# Reading an antibody interface with metallothionein

One lysine on a strand of the target, metallothionein, is touched by both chains of the starting antibody Fv. Around it lie another lysine, acidic residues, and a patch of phenylalanine and methionine.

Target: MEIKLESIITCPNCGHKKEEIMPTNACQYFYECEKCKTMLKPLEGDCCVYCSYGSVKCPPIQEGAKCC

Starting binder: VH: QVQLLESGGKLVKPGGSLRLSCAASGFTFSSNTMIWIRQAPGKGLEWISYIIPSPDEAIYADSLMGRFTISRDNAKNSLYLQMNSLRTEDTAVYYCARGKLLNGRHLSELIDYAHWGQGTLVTVSS VL: DIVMTQSPLSLPVTPGEPASISCRSSQSLVRPNVITLLEWYLQKPGQSPQLLIYLVSNRASGVPDRFSGSGSGTDFTLKISRVEAEDAGVYYCMQILDGQYTFGGGTKVEIK

In silico complex, binder last:
């Protein structure tokens, strides 16, 4: 199974989309939308912003880890 | 070290135009949000606009949209503010600033390194 | 548009005494799943502004621990536990919401 490192994150506030290279060894909990400056955190139940707002889940979750 | 140096401020007559510049060094200019803020003499700070990287997209203060245009030249590490139809109320020191990126796993990892230039004075008077 | 109102406008302080500066927004800055973007700046005489506090309560690098920020909703406070002569200047709060930056009107702290 191939782990995807690229994710398109979509800001839930303004809709701005950005392709990001996700960290492989950590969950990213805080993310600032560069357009509207909204500082995001994951939705309840998600470990990282990519799981909540990204096109793919973060690498640890893709590998079957629990919340980082 | 991050350095920001504004230039181009001078005396202009009402109705005139002026372009300000901000020379940047010490960071990857093309990947950073850049910001213009002004301060009228004896008054407080007022945000004007910012431009986000790749592709360049400008965001303006709602009250100032239409007369000012922010732009950047990544090859020259330079930020610009084109000001048209100048009014006496536009008399101010104009600062450029680097926006910060606040991403991380914990709040303690979020480092805000907002950097401001020294400012350039624009005087609009007849 | 959000309006940020600071009080007091002028604050004379005896060295070594505490100081407290209030910043109030015209609408709540607290939103679900979003961190409040509220900052405090100090502009010393003849200088450009410098960041003191970001994200309501986090001290910027090199800022002494006598500075602290707090607040939620519409009400935010900067406290200086023991004012020193170098703390003189004008303090500004600033918020960011939906890409709009709004500064408070400023509080001038004078050492008496």
């Amino acid at each position: 199974m191939e782990i995807k490192l690229e994710s398109i994150i979509t800001c839930p506030n303004c809709g701005h989309k950005k392709e990001e290279i996700m960290p492989t060894n950590a969950c990213q909990y805080f993310y600032e939308c560069e357009k509207c400056k909204t500082m995001l955190k994951p939705l309840e139940g998600d470990c990282c912003v990519y799981c909540s707002y990204g096109s793919v889940k973060c690498p640890p979750i893709q590998e079957g880890a629990k919340c980082c | 070290q991050v350095q920001l140096l504004e230039s181009g401020g001078k005396l202009v007559k009402p109705g005139g135009s002026l372009r300000l510049s901000c020379a940047a060094s010490g960071f990857t200019f093309s990947s950073n949000t850049m910001i213009w803020i002004r301060q009228a003499p004896g008054k407080g700070l007022e945000w004007i606009s910012y431009i986000i990287p790749s592709p360049d997209e400008a965001i303006y203060a709602d009250s100032l949209m239409g007369r000012f245009t922010i732009s950047r030249d990544n090859a020259k590490n330079s930020l610009y503010l084109q000001m048209n139809s100048l009014r006496t109320e536009d008399t101010a020191v104009y600062y450029c600033a680097r926006g910060k990126l606040l991403n991380g796993r914990h709040l303690s990892e979020l480092i805000d390194y907002a950097h401001w230039g020294q400012g350039t004075l624009v005087t609009v008077s007849s | 548009d959000i309006v940020m109102t600071q009080s007091p406008l002028s604050l004379p302080v005896t060295p070594g005494e505490p100081a407290s500066i209030s910043c109030r927004s015209s609408q709540s800055l607290v939103r679900p799943n979003v961190i409040t973007l509220l900052e405090w700046y100090l502009q010393k005489p003849g200088q450009s502004p410098q960041l003191l506090i970001y994200l309501v309560s986090n001290r910027a690098s090199g800022v002494p621990d006598r500075f602290s920020g707090s607040g939620s909703g519409t009400d935010f406070t900067l406290k200086i536990s023991r004012v020193e002569a170098e703390d003189a200047g004008v303090y500004y709060c600033m918020q960011i919401l939906d890409g709009q930056y709004t500064f408070g009107g400023g509080t001038k702290v004078e050492i008496k």

Every structure and outcome here is computed, not measured. H: and L: mark the binder's heavy and light chains, each numbered sequentially, and unprefixed residues are the target's. Each trial is compared with the reference, the best design so far.

## Trial 1

Q: Can H:Thr33Lys + H:Gly104Trp out-bind the starting design?

A: No, it is predicted to fall far short. H:Thr33 in CDR-H1 hydrogen-bonds to Lys37, and H:Gly104 in CDR-H3 pairs its backbone with Tyr29 and Phe30. The variant has no reliable pose, so charge repulsion and crowding are only guesses.

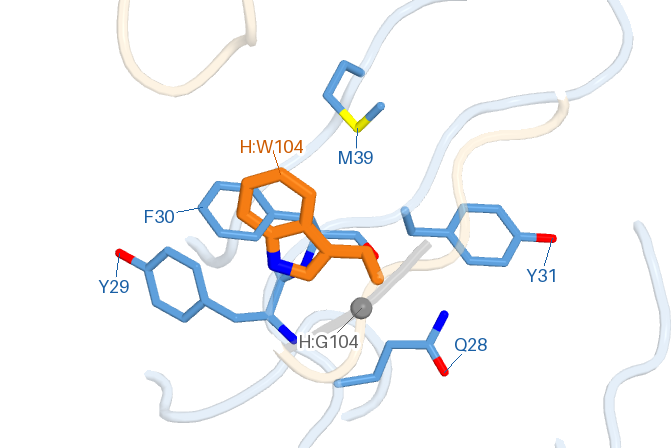
H:Gly104Trp is overlaid on the earlier pose near Tyr29, Phe30 and Tyr31, with the old side chain gray, the new one orange and target residues blue. The close-ups each come from a single predicted structure, whose polar contacts are dashed; the text counts only contacts that most of the models share.

## Trial 2

Q: Does H:Tyr113Phe damage the interface?

A: Yes, predicted binding suffers. This CDR-H3 tyrosine has no stable target contact, and the variant cannot be placed confidently. Contacts leave the cost of removing its hydroxyl unexplained.

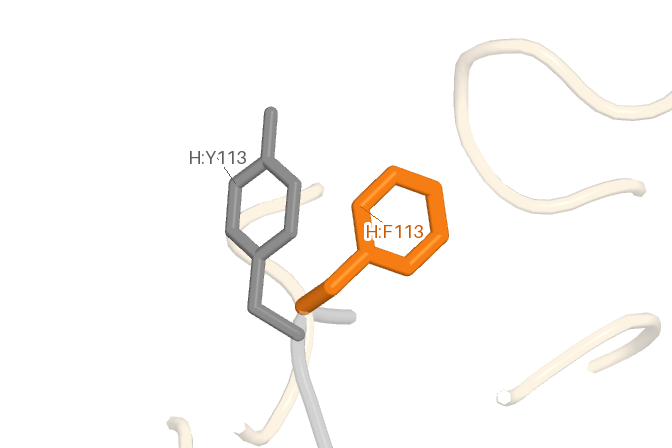
H:Tyr113Phe is shown with no target residue close enough to draw.

## Trial 3

Q: Were the binder to carry H:Gly99Asp, how would it fare?

A: Better, by prediction, and it becomes the reference. The CDR-H3 glycine makes no lasting contact, whereas aspartate forms a salt bridge with Lys37. That attraction apparently outweighs the like charge of nearby Glu32.

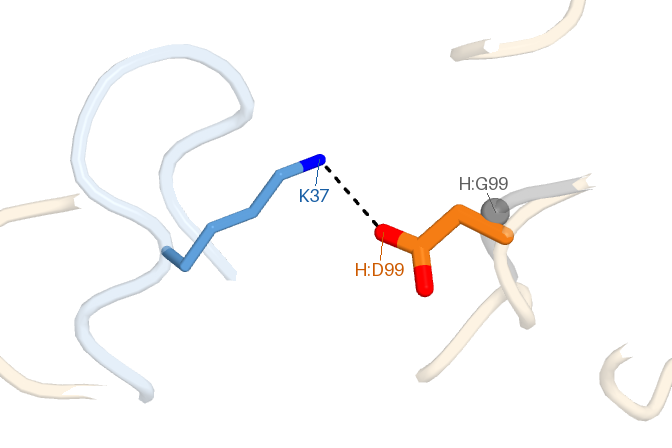
H:Gly99Asp is shown with Lys37.

## Trial 4

Q: Can H:Leu101Lys out-bind the reference?

A: No, it ties in the model and is set aside. Neither side chain at this CDR-H3 position steadily engages the target. Hydrogen bonds from H:Asn103 to the Glu32 backbone and from L:Arg31 to Asn13 disappear without evident cost.

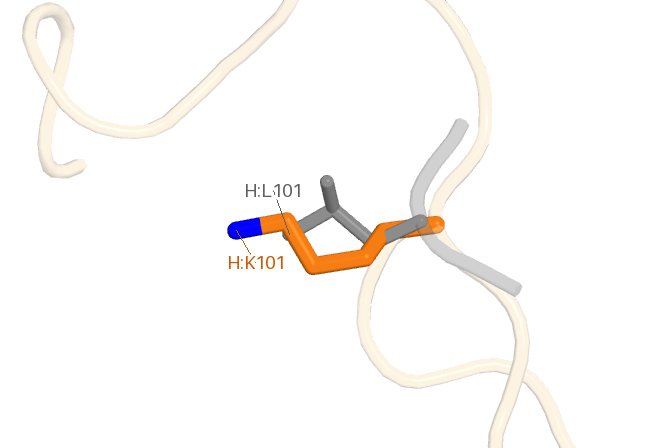
H:Leu101Lys is shown with no target residue in range.

## Trial 5

Q: Does L:Arg31Lys + L:Tyr101Arg harm the interface?

A: Yes, modelled binding weakens. Lysine preserves CDR-L1's hydrogen bond to Asn13, but in CDR-L3 a ring lying against Lys37 gives way to a like charge. L:Asn33 also loses its backbone bond to Lys41. This pair alone cannot tell us which mutation is responsible.

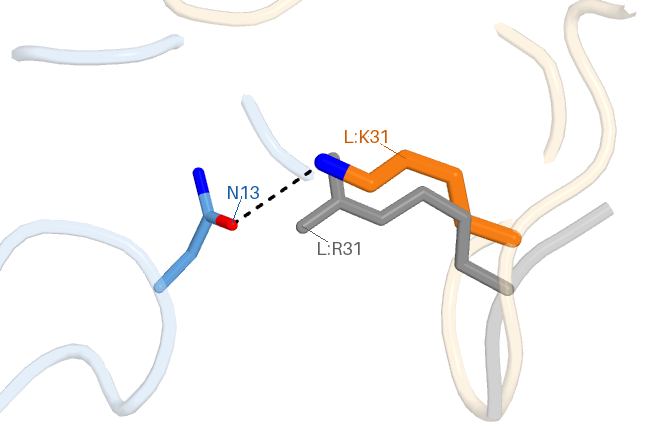
L:Arg31Lys is shown with Asn13.

## Trial 6

Q: How would a binder with H:Tyr50Gln fare?

A: It is predicted to trail the reference. The CDR-H2 tyrosine rests against Lys35 and Lys37 and hydrogen-bonds to the Lys35 backbone. Glutamine only grazes them, and H:Thr33 loses its bond to Lys37. A ring probably suits the lysines' long hydrocarbon stems better.

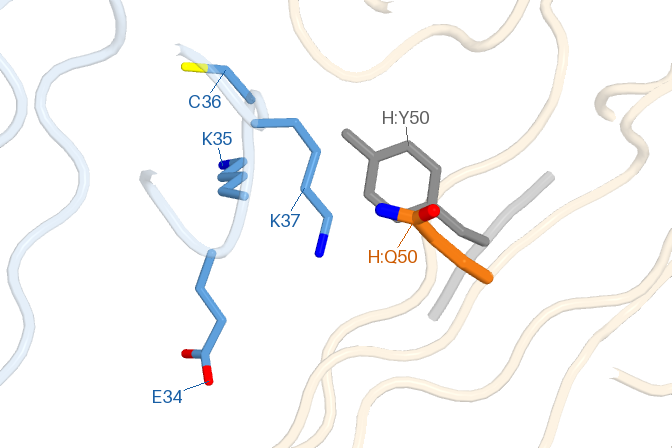
H:Tyr50Gln is shown with Glu34, Lys35, Cys36 and Lys37.

## Trial 7

Q: Can L:Arg31Lys + L:Leu37Ser beat the reference?

A: Yes, by prediction it can, and both mutations carry forward. L:Lys31 keeps the Asn13 bond, while serine gives up the CDR-L1 leucine's packing against Lys37 and Met39. H:Thr33 now nestles against Lys37, and H:Asn103 lets go of Tyr31 and Glu32. These shifts do not clearly explain the gain, and neither mutation is isolated.

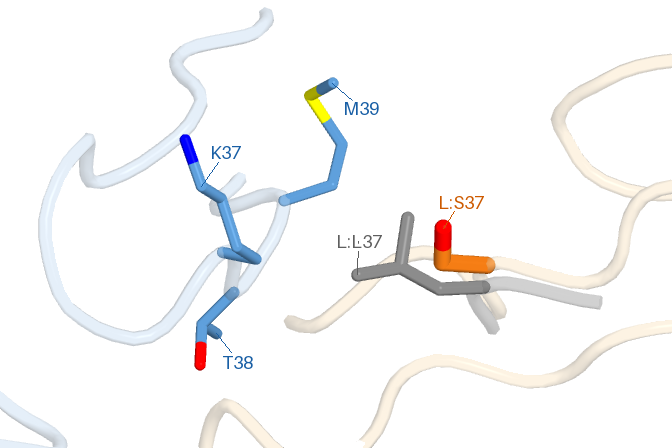
L:Leu37Ser is shown with Lys37, Thr38 and Met39.

## Trial 8

Q: Does H:Ile59Gln + H:Leu102His damage the interface?

A: No, predicted binding holds, and the reference stays. In CDR-H2, glutamine drops isoleucine's faint touch on Lys35. In CDR-H3, histidine keeps leucine's contact with Met39 and adds Phe30, suggesting room for a ring.

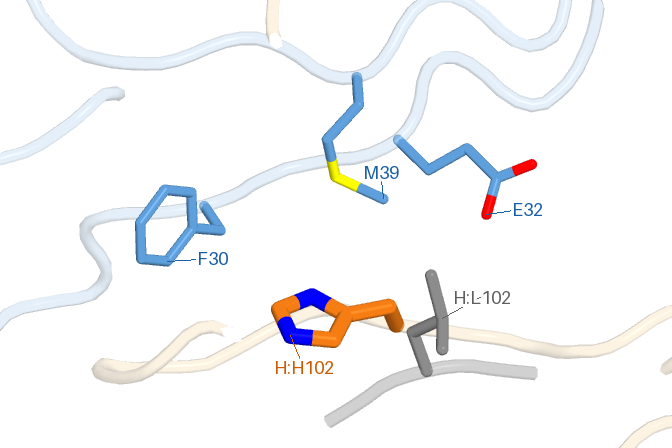
H:Leu102His is shown with Phe30, Glu32 and Met39.

## Trial 9

Q: Were the binder to carry L:Tyr101Arg alone, how would it fare?

A: On par in the model, so it is not kept. Arginine again replaces packing on Lys37 with a nearby positive charge, while H:Leu107 gains contact with Met39. This variant differs from trial 5's only by L:Leu37Ser, so the arginine's effect may depend on its surroundings.

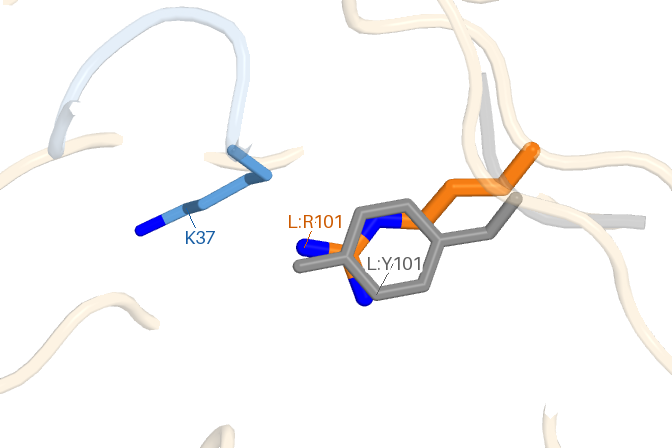
L:Tyr101Arg is shown with Lys37.

## Trial 10

Q: Can H:Ile59Pro + L:Leu55Met out-bind the reference?

A: No, it is expected to fall short. The original residues only brush Lys35 and Met39, respectively, and their replacements make no stable contact. However, H:Ile52 and H:Glu57 lose their hold on Lys35, salt bridge included. Proline may distort CDR-H2, though the CDR-L2 methionine cannot be cleared.

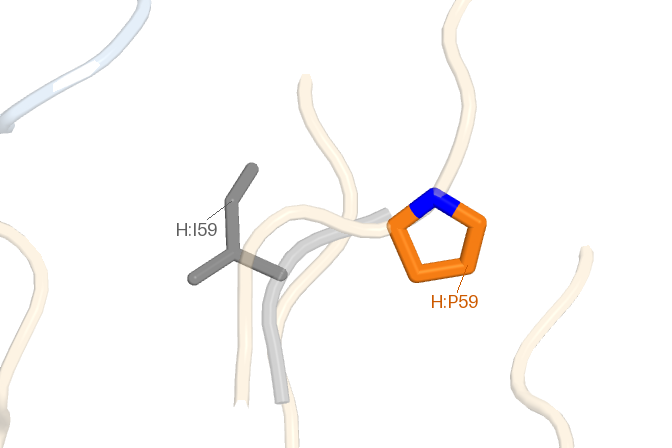
H:Ile59Pro is shown with the old binder overlaid on the new pose and no target residue in range.

## Trial 11

Q: Does H:Gly104Leu + L:Asp98Gln hurt the interface?

A: No, computed binding holds, and the reference stands. Leucine trades glycine's backbone bond with Phe30 for hydrophobic contact with Phe30 and Met39. In CDR-L3, glutamine loses aspartate's hydrogen bond to Asn13. Gains and losses may cancel.

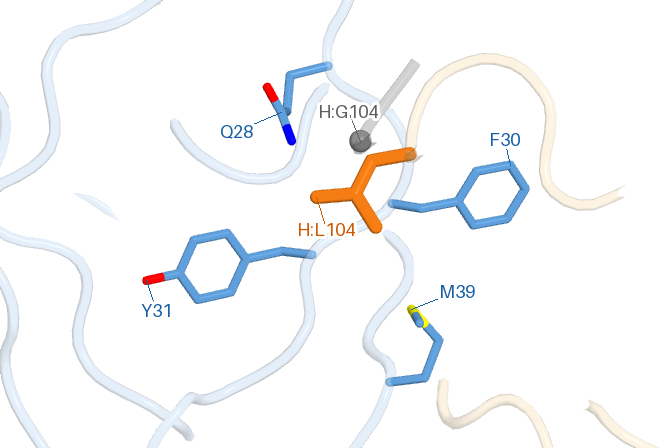
H:Gly104Leu is shown with Gln28, Phe30, Tyr31 and Met39.

## Trial 12

Q: How would L:Asp98Gly + L:Gly99Arg fare?

A: Worse than the reference, the model predicts. Glycine forfeits the Asn13 bond. Arginine leans on Cys36 but loses L:Gly99's backbone bond to it and brings positive charge near Lys35. Since trial 11 tolerates losing that Asn13 bond, the arginine is a plausible but unproven cause.

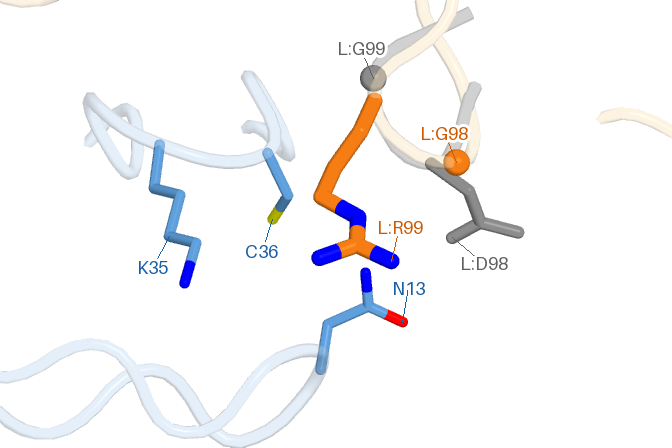
L:Asp98Gly + L:Gly99Arg is shown with Asn13, Lys35 and Cys36.

## Trial 13

Q: Can H:Tyr50Ala outdo the reference?

A: No, its predicted binding is weaker. Alanine retains neither the packing against Lys35 and Lys37 nor the bond to the Lys35 backbone. With trial 6, this suggests that tyrosine's ring, hydroxyl or both matter.

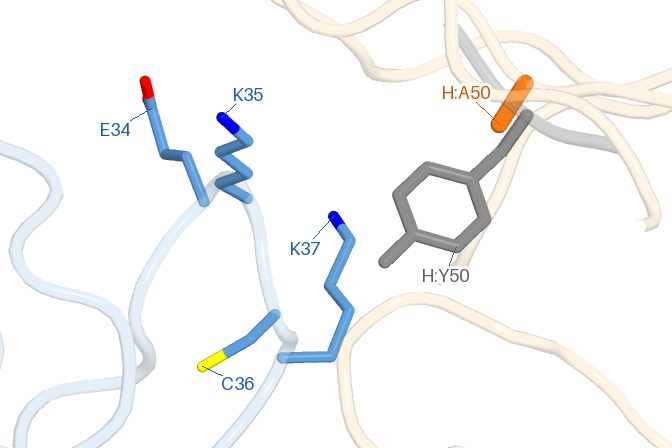
H:Tyr50Ala is shown with Glu34, Lys35, Cys36 and Lys37.

## Trial 14

Q: Does H:Gly104Gln + L:Gly99Asp damage the interface?

A: No, modelled binding is level, and neither is adopted. Both glycines' backbone bonds go, but glutamine meets Tyr31 and hydrogen-bonds to the Glu32 backbone, while aspartate rests on Cys36. Unlike arginine, aspartate would not repel Lys35, which may help explain the contrast with trial 12.

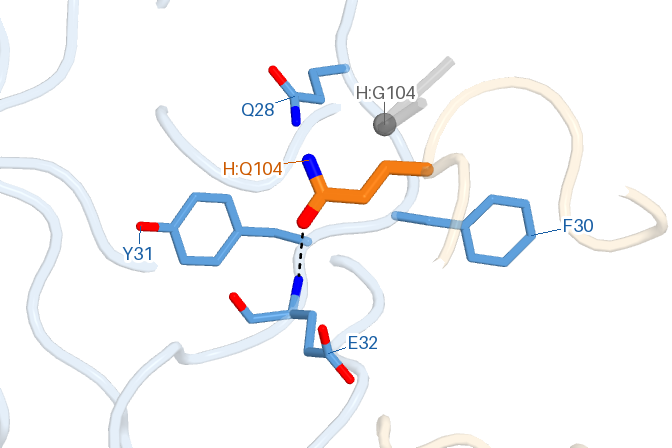
H:Gly104Gln is shown with Gln28, Phe30, Tyr31 and Glu32.

## Trial 15

Q: Were the binder to carry H:Tyr50Gln + L:Tyr101Gln, how would it fare?

A: Far worse, by prediction. Both tyrosines lie against Lys37, and both glutamines scarcely reach it. H:Thr33 also loses Lys37, and L:Asn33 loses Lys41. The drop exceeds that for H:Tyr50Gln alone, although against a different reference, hinting that removing both rings leaves the lysine poorly supported.

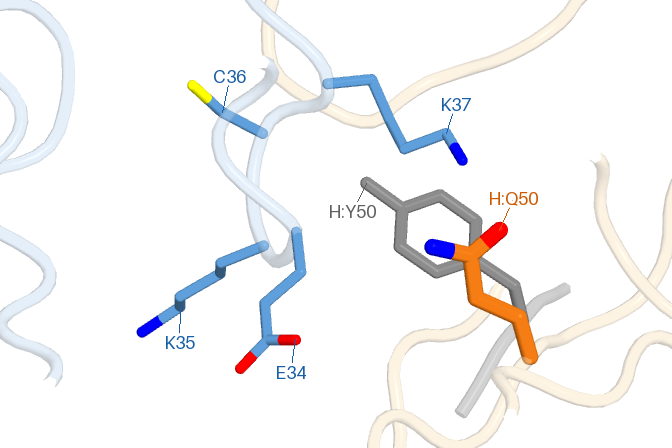
H:Tyr50Gln is shown with Glu34, Lys35, Cys36 and Lys37.

## Trial 16

Q: Can H:Pro55Asp + L:Val30Asp out-bind the reference?

A: Yes, it is predicted to, and it becomes the reference. The CDR-H2 proline only skims His16, and neither the CDR-L1 valine nor either aspartate holds a target contact. Nearby, H:Ser54 gains a hydrogen bond to Glu34. A relaxed loop or added negative charge near a lysine-rich site could help, but neither mutation can claim the credit.

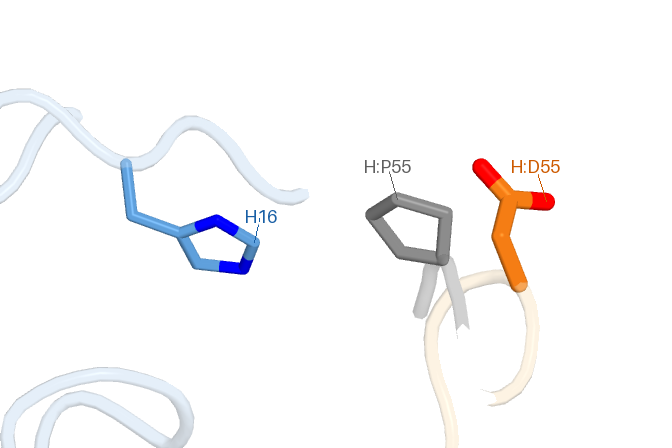
H:Pro55Asp is shown with His16.

## Trial 17

Q: Does H:Leu102Phe + L:Tyr101Phe weaken the interface?

A: No, predicted binding holds, leaving the reference unchanged. H:Phe102 keeps Met39 and also reaches Glu32. L:Phe101 still lies against Lys37, so that tyrosine's hydroxyl appears dispensable.

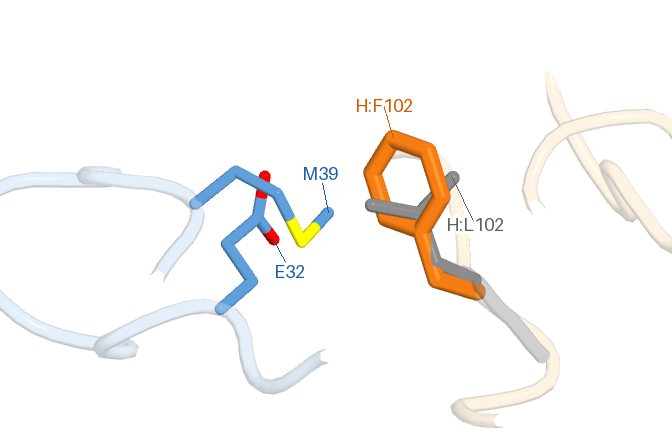
H:Leu102Phe is shown with Glu32 and Met39.

## What this target wants

The best design comes from trial 16 and carries H:Pro55Asp + H:Gly99Asp + L:Val30Asp + L:Arg31Lys + L:Leu37Ser. It is predicted to bind far better than the start, with moderate confidence in its modelled interface.

Final binder: VH: QVQLLESGGKLVKPGGSLRLSCAASGFTFSSNTMIWIRQAPGKGLEWISYIIPSDDEAIYADSLMGRFTISRDNAKNSLYLQMNSLRTEDTAVYYCARDKLLNGRHLSELIDYAHWGQGTLVTVSS VL: DIVMTQSPLSLPVTPGEPASISCRSSQSLDKPNVITSLEWYLQKPGQSPQLLIYLVSNRASGVPDRFSGSGSGTDFTLKISRVEAEDAGVYYCMQILDGQYTFGGGTKVEIK

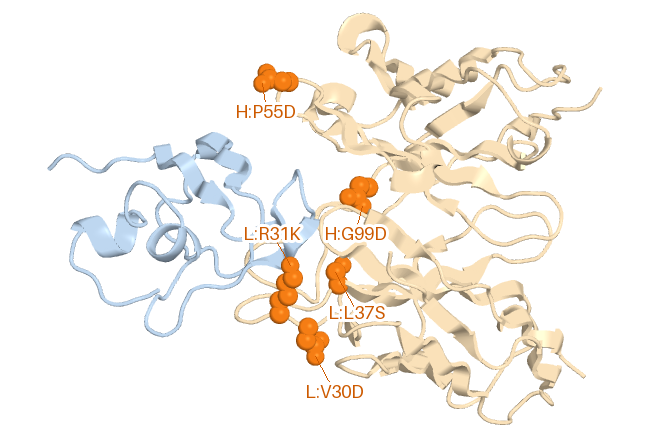
The final complex shows the target in pale blue, the binder in pale orange and the mutated side chains as orange spheres.

The predictions favor surrounding Lys37 with an acid at H:99, a tyrosine at H:50 and a small hydrogen-bonding residue such as H:Thr33. H:Gly99Asp is the only gain traced to a single mutation. A ring at L:101 suits this lysine too, though arginine passes in one setting. For Lys35, the favored designs keep H:Tyr50, H:Ile52 and the H:Glu57 salt bridge.

Phe30 and Met39 take hydrophobic partners such as L:Ile35, H:Leu107 and H:Leu102, with rings tolerated at H:102. Polar residues at L:31 and L:98 meet Asn13. Glycines at H:104 and L:99 supply backbone bonds, though some replacements with new contacts break even.

The predictions disfavor glutamine or alanine at H:50, phenylalanine at H:113 and, especially, removing both rings beside Lys37. With less certainty, because each comes paired with another mutation, they warn against proline at H:59, tryptophan at H:104 and positive charge at H:33 or L:99.